Client: The target is a bacterial DUF2442 domain-containing protein: MPDVTGVECLENHRLALTFEDGARRELDVTELVPFDGVFAPLRNQDYFRSVRVNSDIGTIVWPNGADFCPDVLYERSRPMGAAHAQTAGGAAARP

The starting nanobody, numbered sequentially, is: QVQLQESGGGLVQAGGSLRLSCAASERLSSINAVGWFRQGPGKEREFAAAIFPVVGLNYYADSVKGRFTISRDNDKNTVYLQMNSLKPDDTAVYYCAAHREDTILDLPDPEAYAYWGQGTQVTVSS

Consultant: Every structure and binding effect here is a computed best guess, not a measurement.

Client: Take binder Val54 to Arg and Asn58 to Pro, in CDR2. Val54 grazes target Arg76; Asn58 hydrogen-bonds to target Asp67, including backbone to backbone. Is binding more or less avid?

Consultant: Far less, the prediction suggests, with no reliable pose. Proline lacks a backbone NH, so it probably disrupts that pairing. The start remains the baseline.

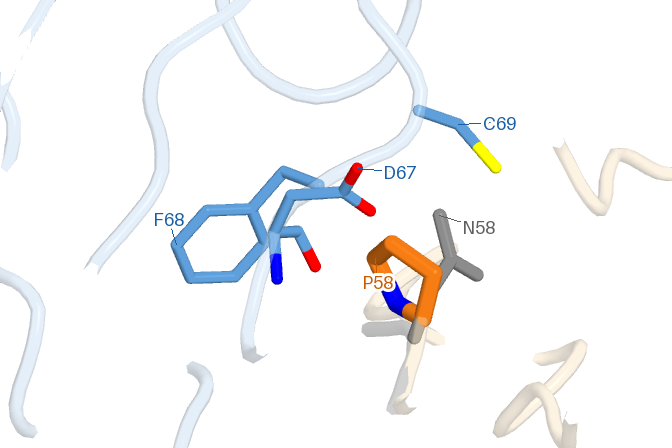
Asn58 to Pro, overlaid near target Asp67 and Cys69, with old side chains gray, new ones orange and target residues blue. Dashes in these pictures mark polar contacts in a single prediction; a bond that most other predictions lack is treated as absent in the text.

Client: Consider Leu57 to Gly, Asn58 to Pro and Tyr59 to Val. Leu57 touches target Val33, Phe39 and Phe68; Asn58 pairs with Asp67; Tyr59 touches Val38, Phe39 and Asn64. Claim: this mutant beats the baseline.

Consultant: Disagree; predicted binding is far worse, with no dependable placement. Shrinking two side chains likely uncovers the target's hydrophobic patch, compounding the proline problem.

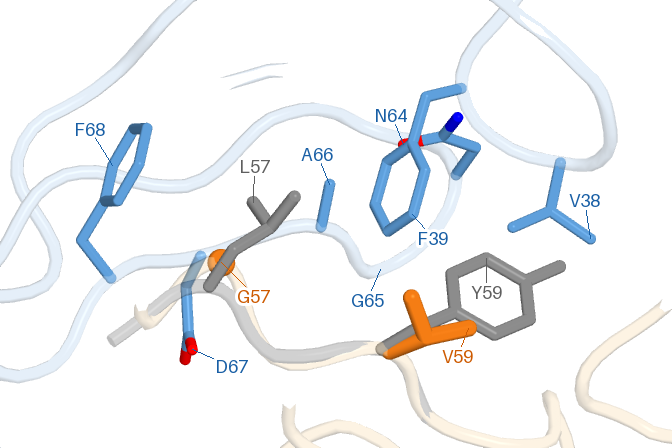
Leu57 to Gly and Tyr59 to Val, overlaid near target Val38, Phe39 and Phe68.

Client: Phe52 rests against target Pro34 and Phe39, while Val55 brushes Leu32, Phe68, Val72 and Arg76. Does Phe52 to Val with Val55 to Asn hold more tightly?

Consultant: Seemingly not; the modelled grip loosens greatly and the pose is uncertain. Valine may be too short to reach target Phe39.

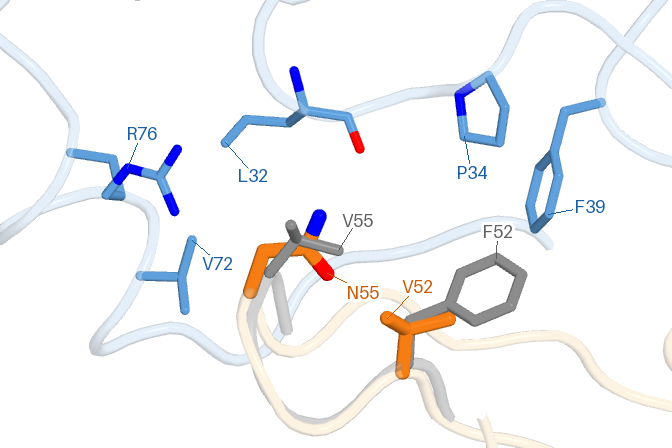
Phe52 to Val and Val55 to Asn, overlaid near target Leu32, Pro34 and Phe39.

Client: Phe52 and Tyr59 both meet target Phe39, and CDR3's Ile104 skims Asp36. With Phe52 to Leu, Tyr59 to His and Ile104 to Thr, do we lose affinity?

Consultant: Yes, predicted affinity falls sharply. Leu52 keeps target Phe39 but loses Pro34, His59 loses Asn64, and Thr104 has no lasting contact. Binder Tyr60 gains a hydrogen bond to target Asp67, apparently insufficient to offset thinner packing.

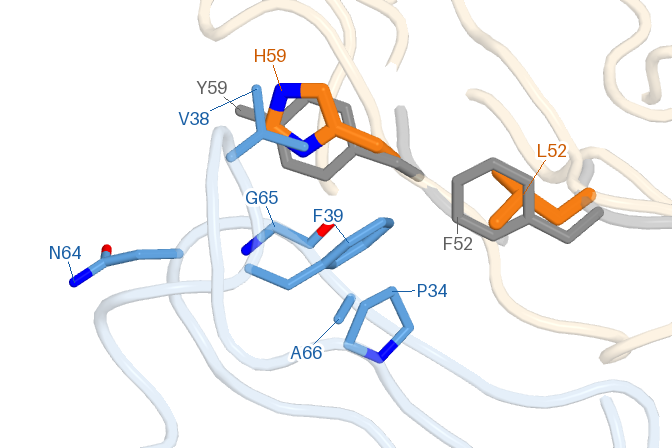
Phe52 to Leu and Tyr59 to His near target Pro34, Phe39 and Asn64.

Client: Consider Tyr59 to Asp, on target Val38 and Phe39, and Ile104 to Val, by Asp36. Do they raise, lower or preserve binding?

Consultant: They lower predicted binding greatly, leaving no trustworthy pose. A carboxylate probably suits that greasy surface poorly.

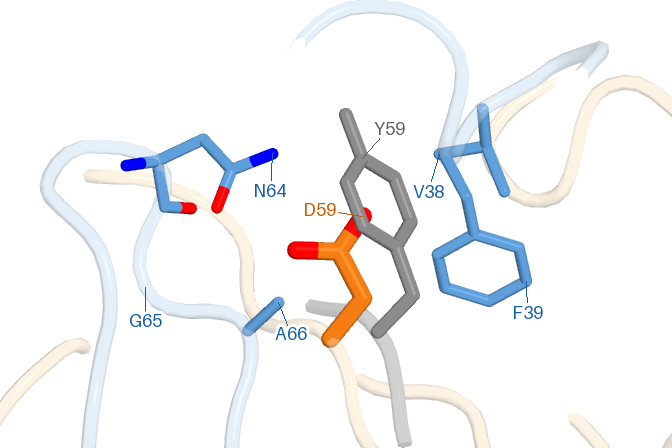
Tyr59 to Asp near target Val38, Phe39 and Asn64.

Client: Gly56 hydrogen-bonds to target Cys69, backbone to backbone, and CDR3's Leu107 touches Phe39. After Gly56 to Ala and Leu107 to Val, is binding more or less avid?

Consultant: Much less, by prediction, and the pose is unsettled. Even a methyl might crowd the backbone pairing, while valine may fall short of target Phe39.

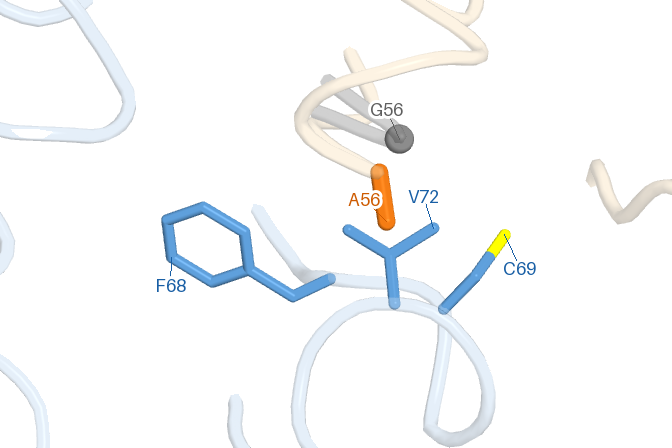
Gly56 to Ala near target Phe68, Cys69 and Val72.

Client: Ile51 grazes target Cys69, Gly56's partner. Claim: Ile51 to Val with Gly56 to Thr makes a better binder.

Consultant: Disagree; it is predicted to be far worse, without a convincing pose. Branched threonine may not fit the space or backbone shape that glycine allows.

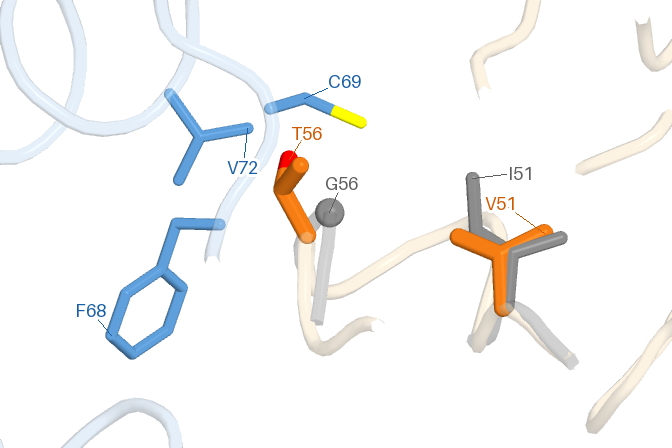
Ile51 to Val and Gly56 to Thr, overlaid near target Phe68 and Cys69.

Client: Try Ile31 to Leu in CDR1, with Asp109 to Glu and Glu111 to Asp in CDR3. None touches the target consistently. Is the hold tighter?

Consultant: Seemingly not; the computed grip weakens drastically and no clear pose emerges. The contacts don't explain why.

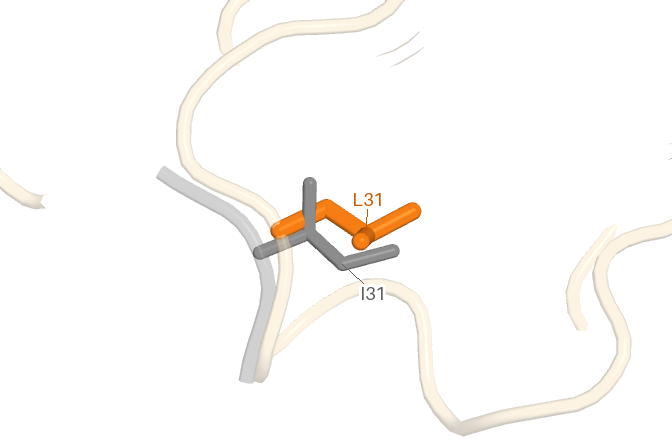
Ile31 to Leu, with no target residue close enough to draw.

Client: If we make Phe52 to Tyr and Tyr59 to Phe, both against target Phe39, do we lose affinity?

Consultant: Yes, predicted affinity plunges, and the placement is unreliable. Both rings survive, so perhaps a hydroxyl is unwelcome at 52, needed at 59, or both.

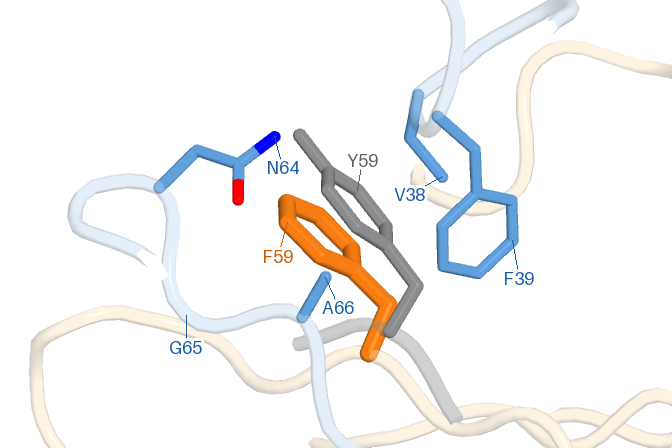
Tyr59 to Phe near target Val38, Phe39 and Asn64.

Client: Consider Phe52 to Arg with Tyr59 to Phe, replacing the same two rings on target Phe39. What happens to binding?

Consultant: It drops steeply in the prediction, with no firm pose. Charge may suit the hydrophobic patch badly, though the shared Phe59 could also be responsible.

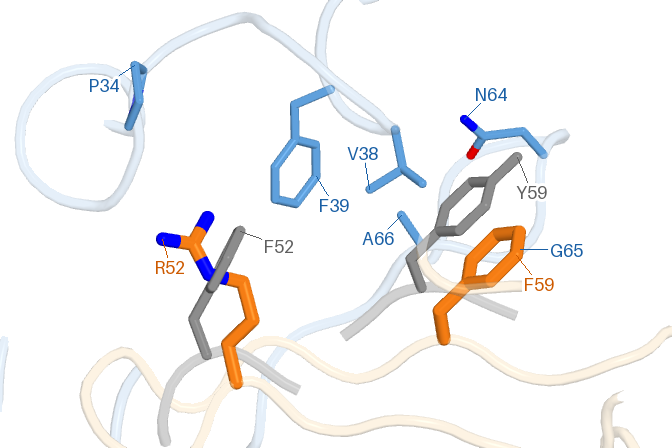
Phe52 to Arg and Tyr59 to Phe near target Pro34, Phe39 and Asn64.

Client: Thr103 has no steady contact, and Ile104 just reaches target Asp36. After Thr103 to Gly and Ile104 to Ser, is binding more or less avid?

Consultant: Far less, the model suggests, and the pose is doubtful. Such sparse contacts explain little; CDR3 may become too flexible.

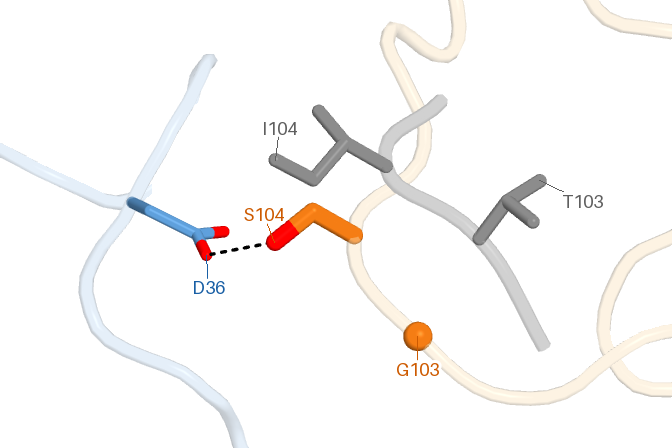
Thr103 to Gly and Ile104 to Ser near target Asp36.

Client: Val55 only brushes target Leu32 and nearby residues, and Asp109 has no regular partner. Claim: Val55 to Arg with Asp109 to Glu binds better.

Consultant: Agree, it is predicted to bind better and becomes the baseline. Arg55 hydrogen-bonds to target Leu32's backbone and lies against Pro34. Glu109 still has no partner, so arginine's long reach is the likelier cause, though it isn't tested alone.

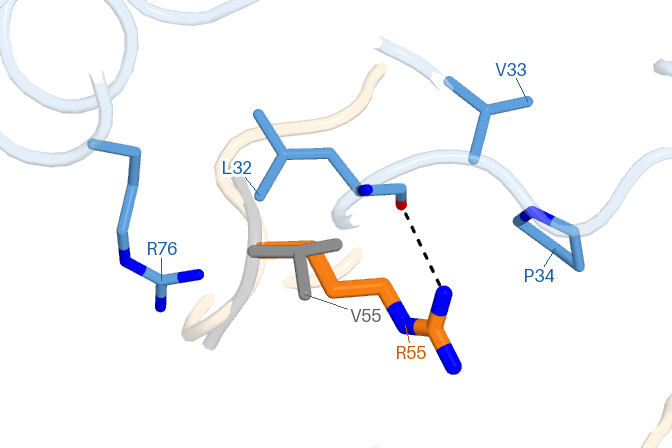
Val55 to Arg near target Leu32 and Pro34.

Client: In this baseline, Phe52 touches target Phe39, and Val54's backbone hydrogen-bonds to Arg76. Does Phe52 to Leu with Val54 to Asn hold more tightly?

Consultant: Seemingly yes, by prediction, and both swaps carry forward. Leu52 touches target Pro34 as well as Phe39, while Asn54 keeps the backbone bond. Packing may improve, but leucine also appeared in an earlier losing mutant, so credit is uncertain.

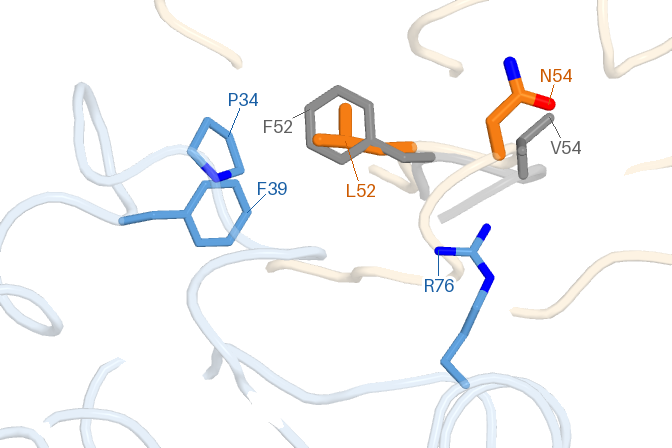
Phe52 to Leu and Val54 to Asn near target Pro34, Phe39 and Arg76.

Client: Now Leu52 touches target Pro34 and Phe39, Ile104 touches Pro34 and Asp36, and Leu105 has no steady contact. With Leu52 to Phe, Ile104 to Gly and Leu105 to Asp, do we lose affinity?

Consultant: No, we gain predicted affinity, and this becomes the baseline. Phe52 keeps only target Phe39. Gly104's backbone hydrogen-bonds to target Asp36 and Val38's backbone. Asp105 bonds to target Gly37's backbone, despite sitting against like-charged Asp36. Binder Thr103, Tyr60 and Ile51 also gain contacts with target Asp36, Gly65 and Cys69, respectively. Removing the side chain at 104 plausibly lets CDR3 settle closer.

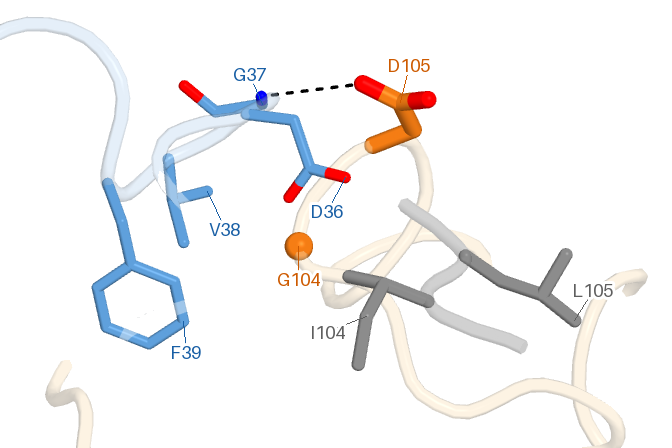
Ile104 to Gly and Leu105 to Asp near target Asp36, Gly37 and Val38, with the old binder overlaid on the new pose.

Client: Consider Gly56 to Tyr, at the bond to target Cys69, and Asp105 to Asn, beside Asp36 and Gly37. Do they raise, lower or preserve binding?

Consultant: They lower it greatly in the model, leaving no credible pose. Asparagine should ease charge repulsion, so I suspect the bulky ring at 56.

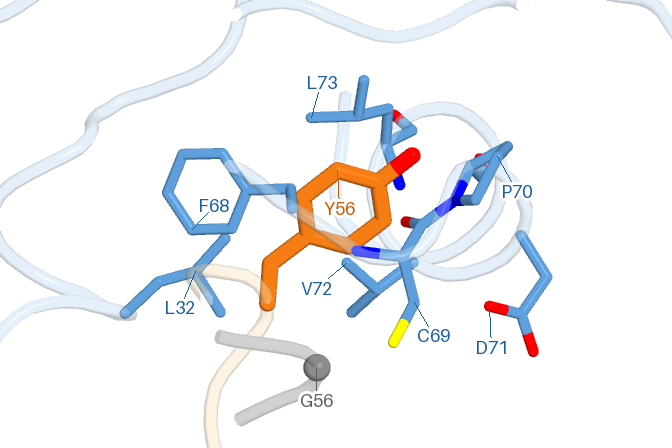
Gly56 to Tyr, overlaid near target Phe68, Cys69 and Val72.

Client: Gly56 pairs with target Cys69, while Tyr59 and Leu107 both touch Val38 and Phe39. After Gly56 to Asp, Tyr59 to Leu and Leu107 to Tyr, is binding more or less avid?

Consultant: Predicted binding is far less avid, with the pose unresolved. Losing the glycine may suffice, but reshaping the hydrophobic contacts could contribute.

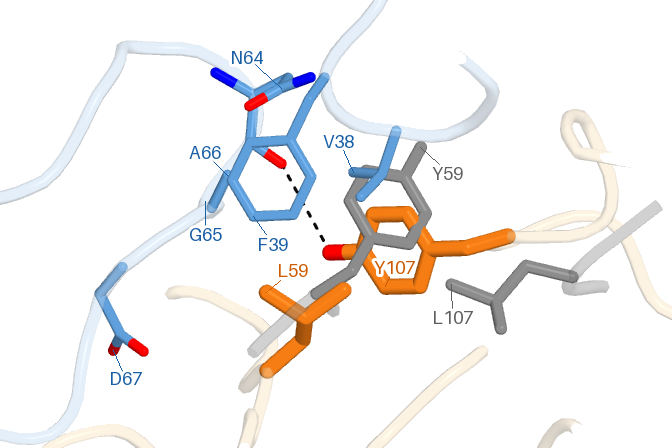
Tyr59 to Leu and Leu107 to Tyr near target Val38 and Phe39.

Client: Arg55 bonds to target Leu32, and Gly104 to Asp36 and Val38. Claim: Arg55 to Val with Gly104 to Ile binds better.

Consultant: Disagree; predicted binding is far worse. Val55 merely grazes the target. Ile104 touches target Pro34, Asp36 and Phe39 but loses glycine's hydrogen bonds. Binder Thr103 and Asp105 lose contacts with target Asp36, as does Ile51 with Cys69. The added packing apparently cannot replace those interactions.

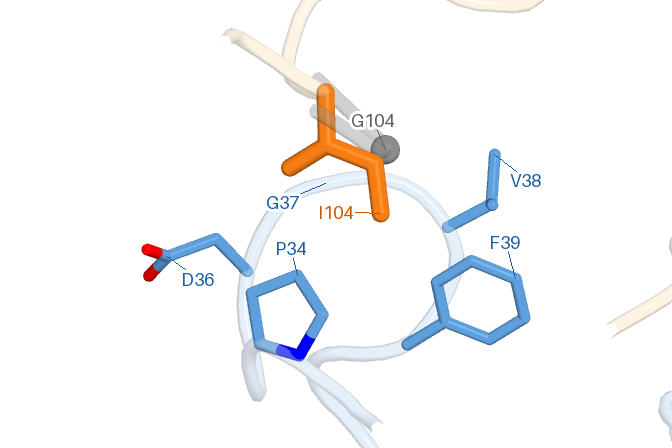
Gly104 to Ile near target Pro34, Asp36 and Phe39.

Client: Phe52 touches target Phe39, and Leu57 touches Val33, Phe39 and Phe68. Does Phe52 to Tyr with Leu57 to Phe hold more tightly?

Consultant: Seemingly not; the predicted grip is much looser and the pose uncertain. Both side chains grow, possibly overfilling the space around target Phe39.

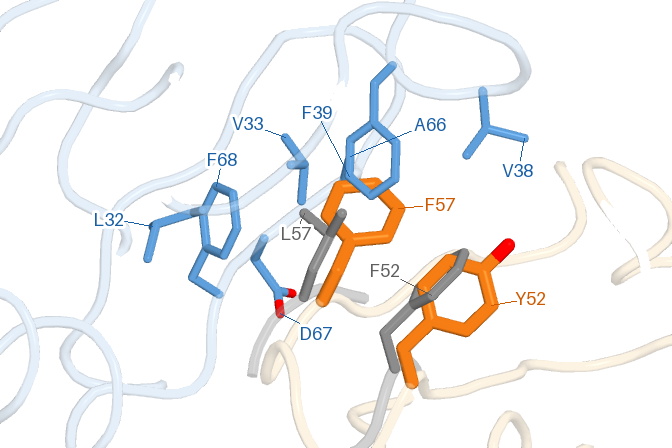
Phe52 to Tyr and Leu57 to Phe near target Val33, Phe39 and Phe68.

Client: If we make Arg55 to Thr and Gly104 to Ala, at the bonds to target Leu32, Asp36 and Val38, do we lose affinity?

Consultant: Yes, predicted affinity falls sharply. Thr55 only skims the target, Ala104 trades its hydrogen bonds for contact with target Pro34 and Phe39, and binder Ile51 loses target Cys69. Threonine seems too short, and even a methyl at 104 may obstruct the backbone's approach.

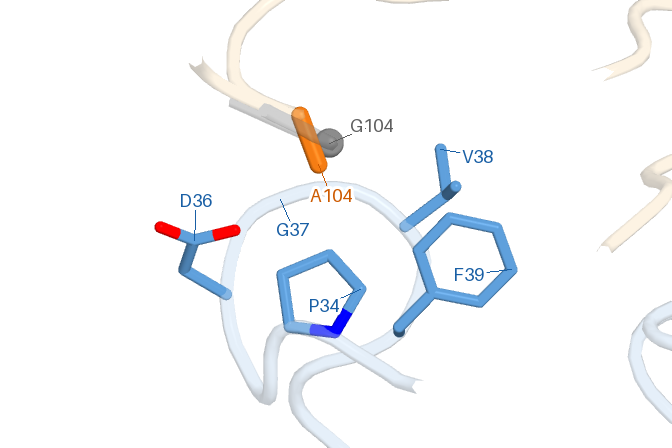
Gly104 to Ala near target Pro34, Asp36 and Val38.

Client: Which design is best overall?

Consultant: The one carrying Val54 to Asn, Val55 to Arg, Ile104 to Gly, Leu105 to Asp and Asp109 to Glu. It is predicted to bind far better than the start, with a confidently modelled interface: QVQLQESGGGLVQAGGSLRLSCAASERLSSINAVGWFRQGPGKEREFAAAIFPNRGLNYYADSVKGRFTISRDNDKNTVYLQMNSLKPDDTAVYYCAAHREDTGDDLPEPEAYAYWGQGTQVTVSS

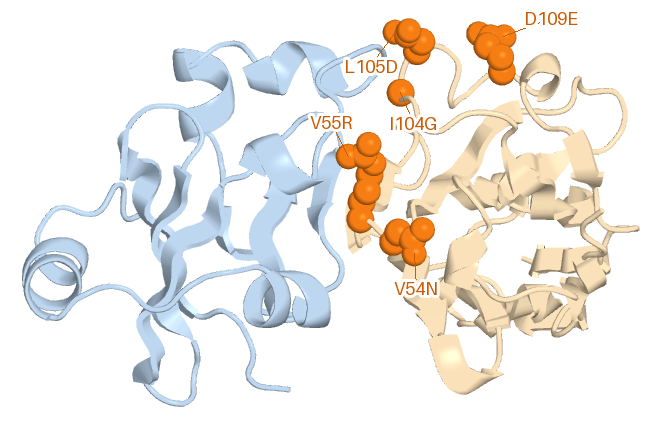
The final complex, target pale blue and binder pale orange, with side chains that differ from the start as orange spheres.

Client: What does this target want from a binder?

Consultant: The predictions favor hydrophobic cover around target Phe39, from binder Phe or Leu at 52, Leu57, Tyr59 and Leu107. They also favor backbone pairing, with binder Gly56, Asn58 and Tyr60 meeting target Cys69, Asp67 and Gly65. Binder Arg72 adds a framework salt bridge to target Asp71.

Long, hydrogen-bonding Arg55 suits target Leu32's backbone, while Gly104, flanked by polar Thr103 and Asp105, suits the target's Asp36 to Val38 loop. The predictions disfavor side chains at 56 or 104, proline at 58, short residues at 55, replacing Tyr59, and charge or extra bulk against target Phe39. Since every mutant combines swaps, these individual preferences remain inferences.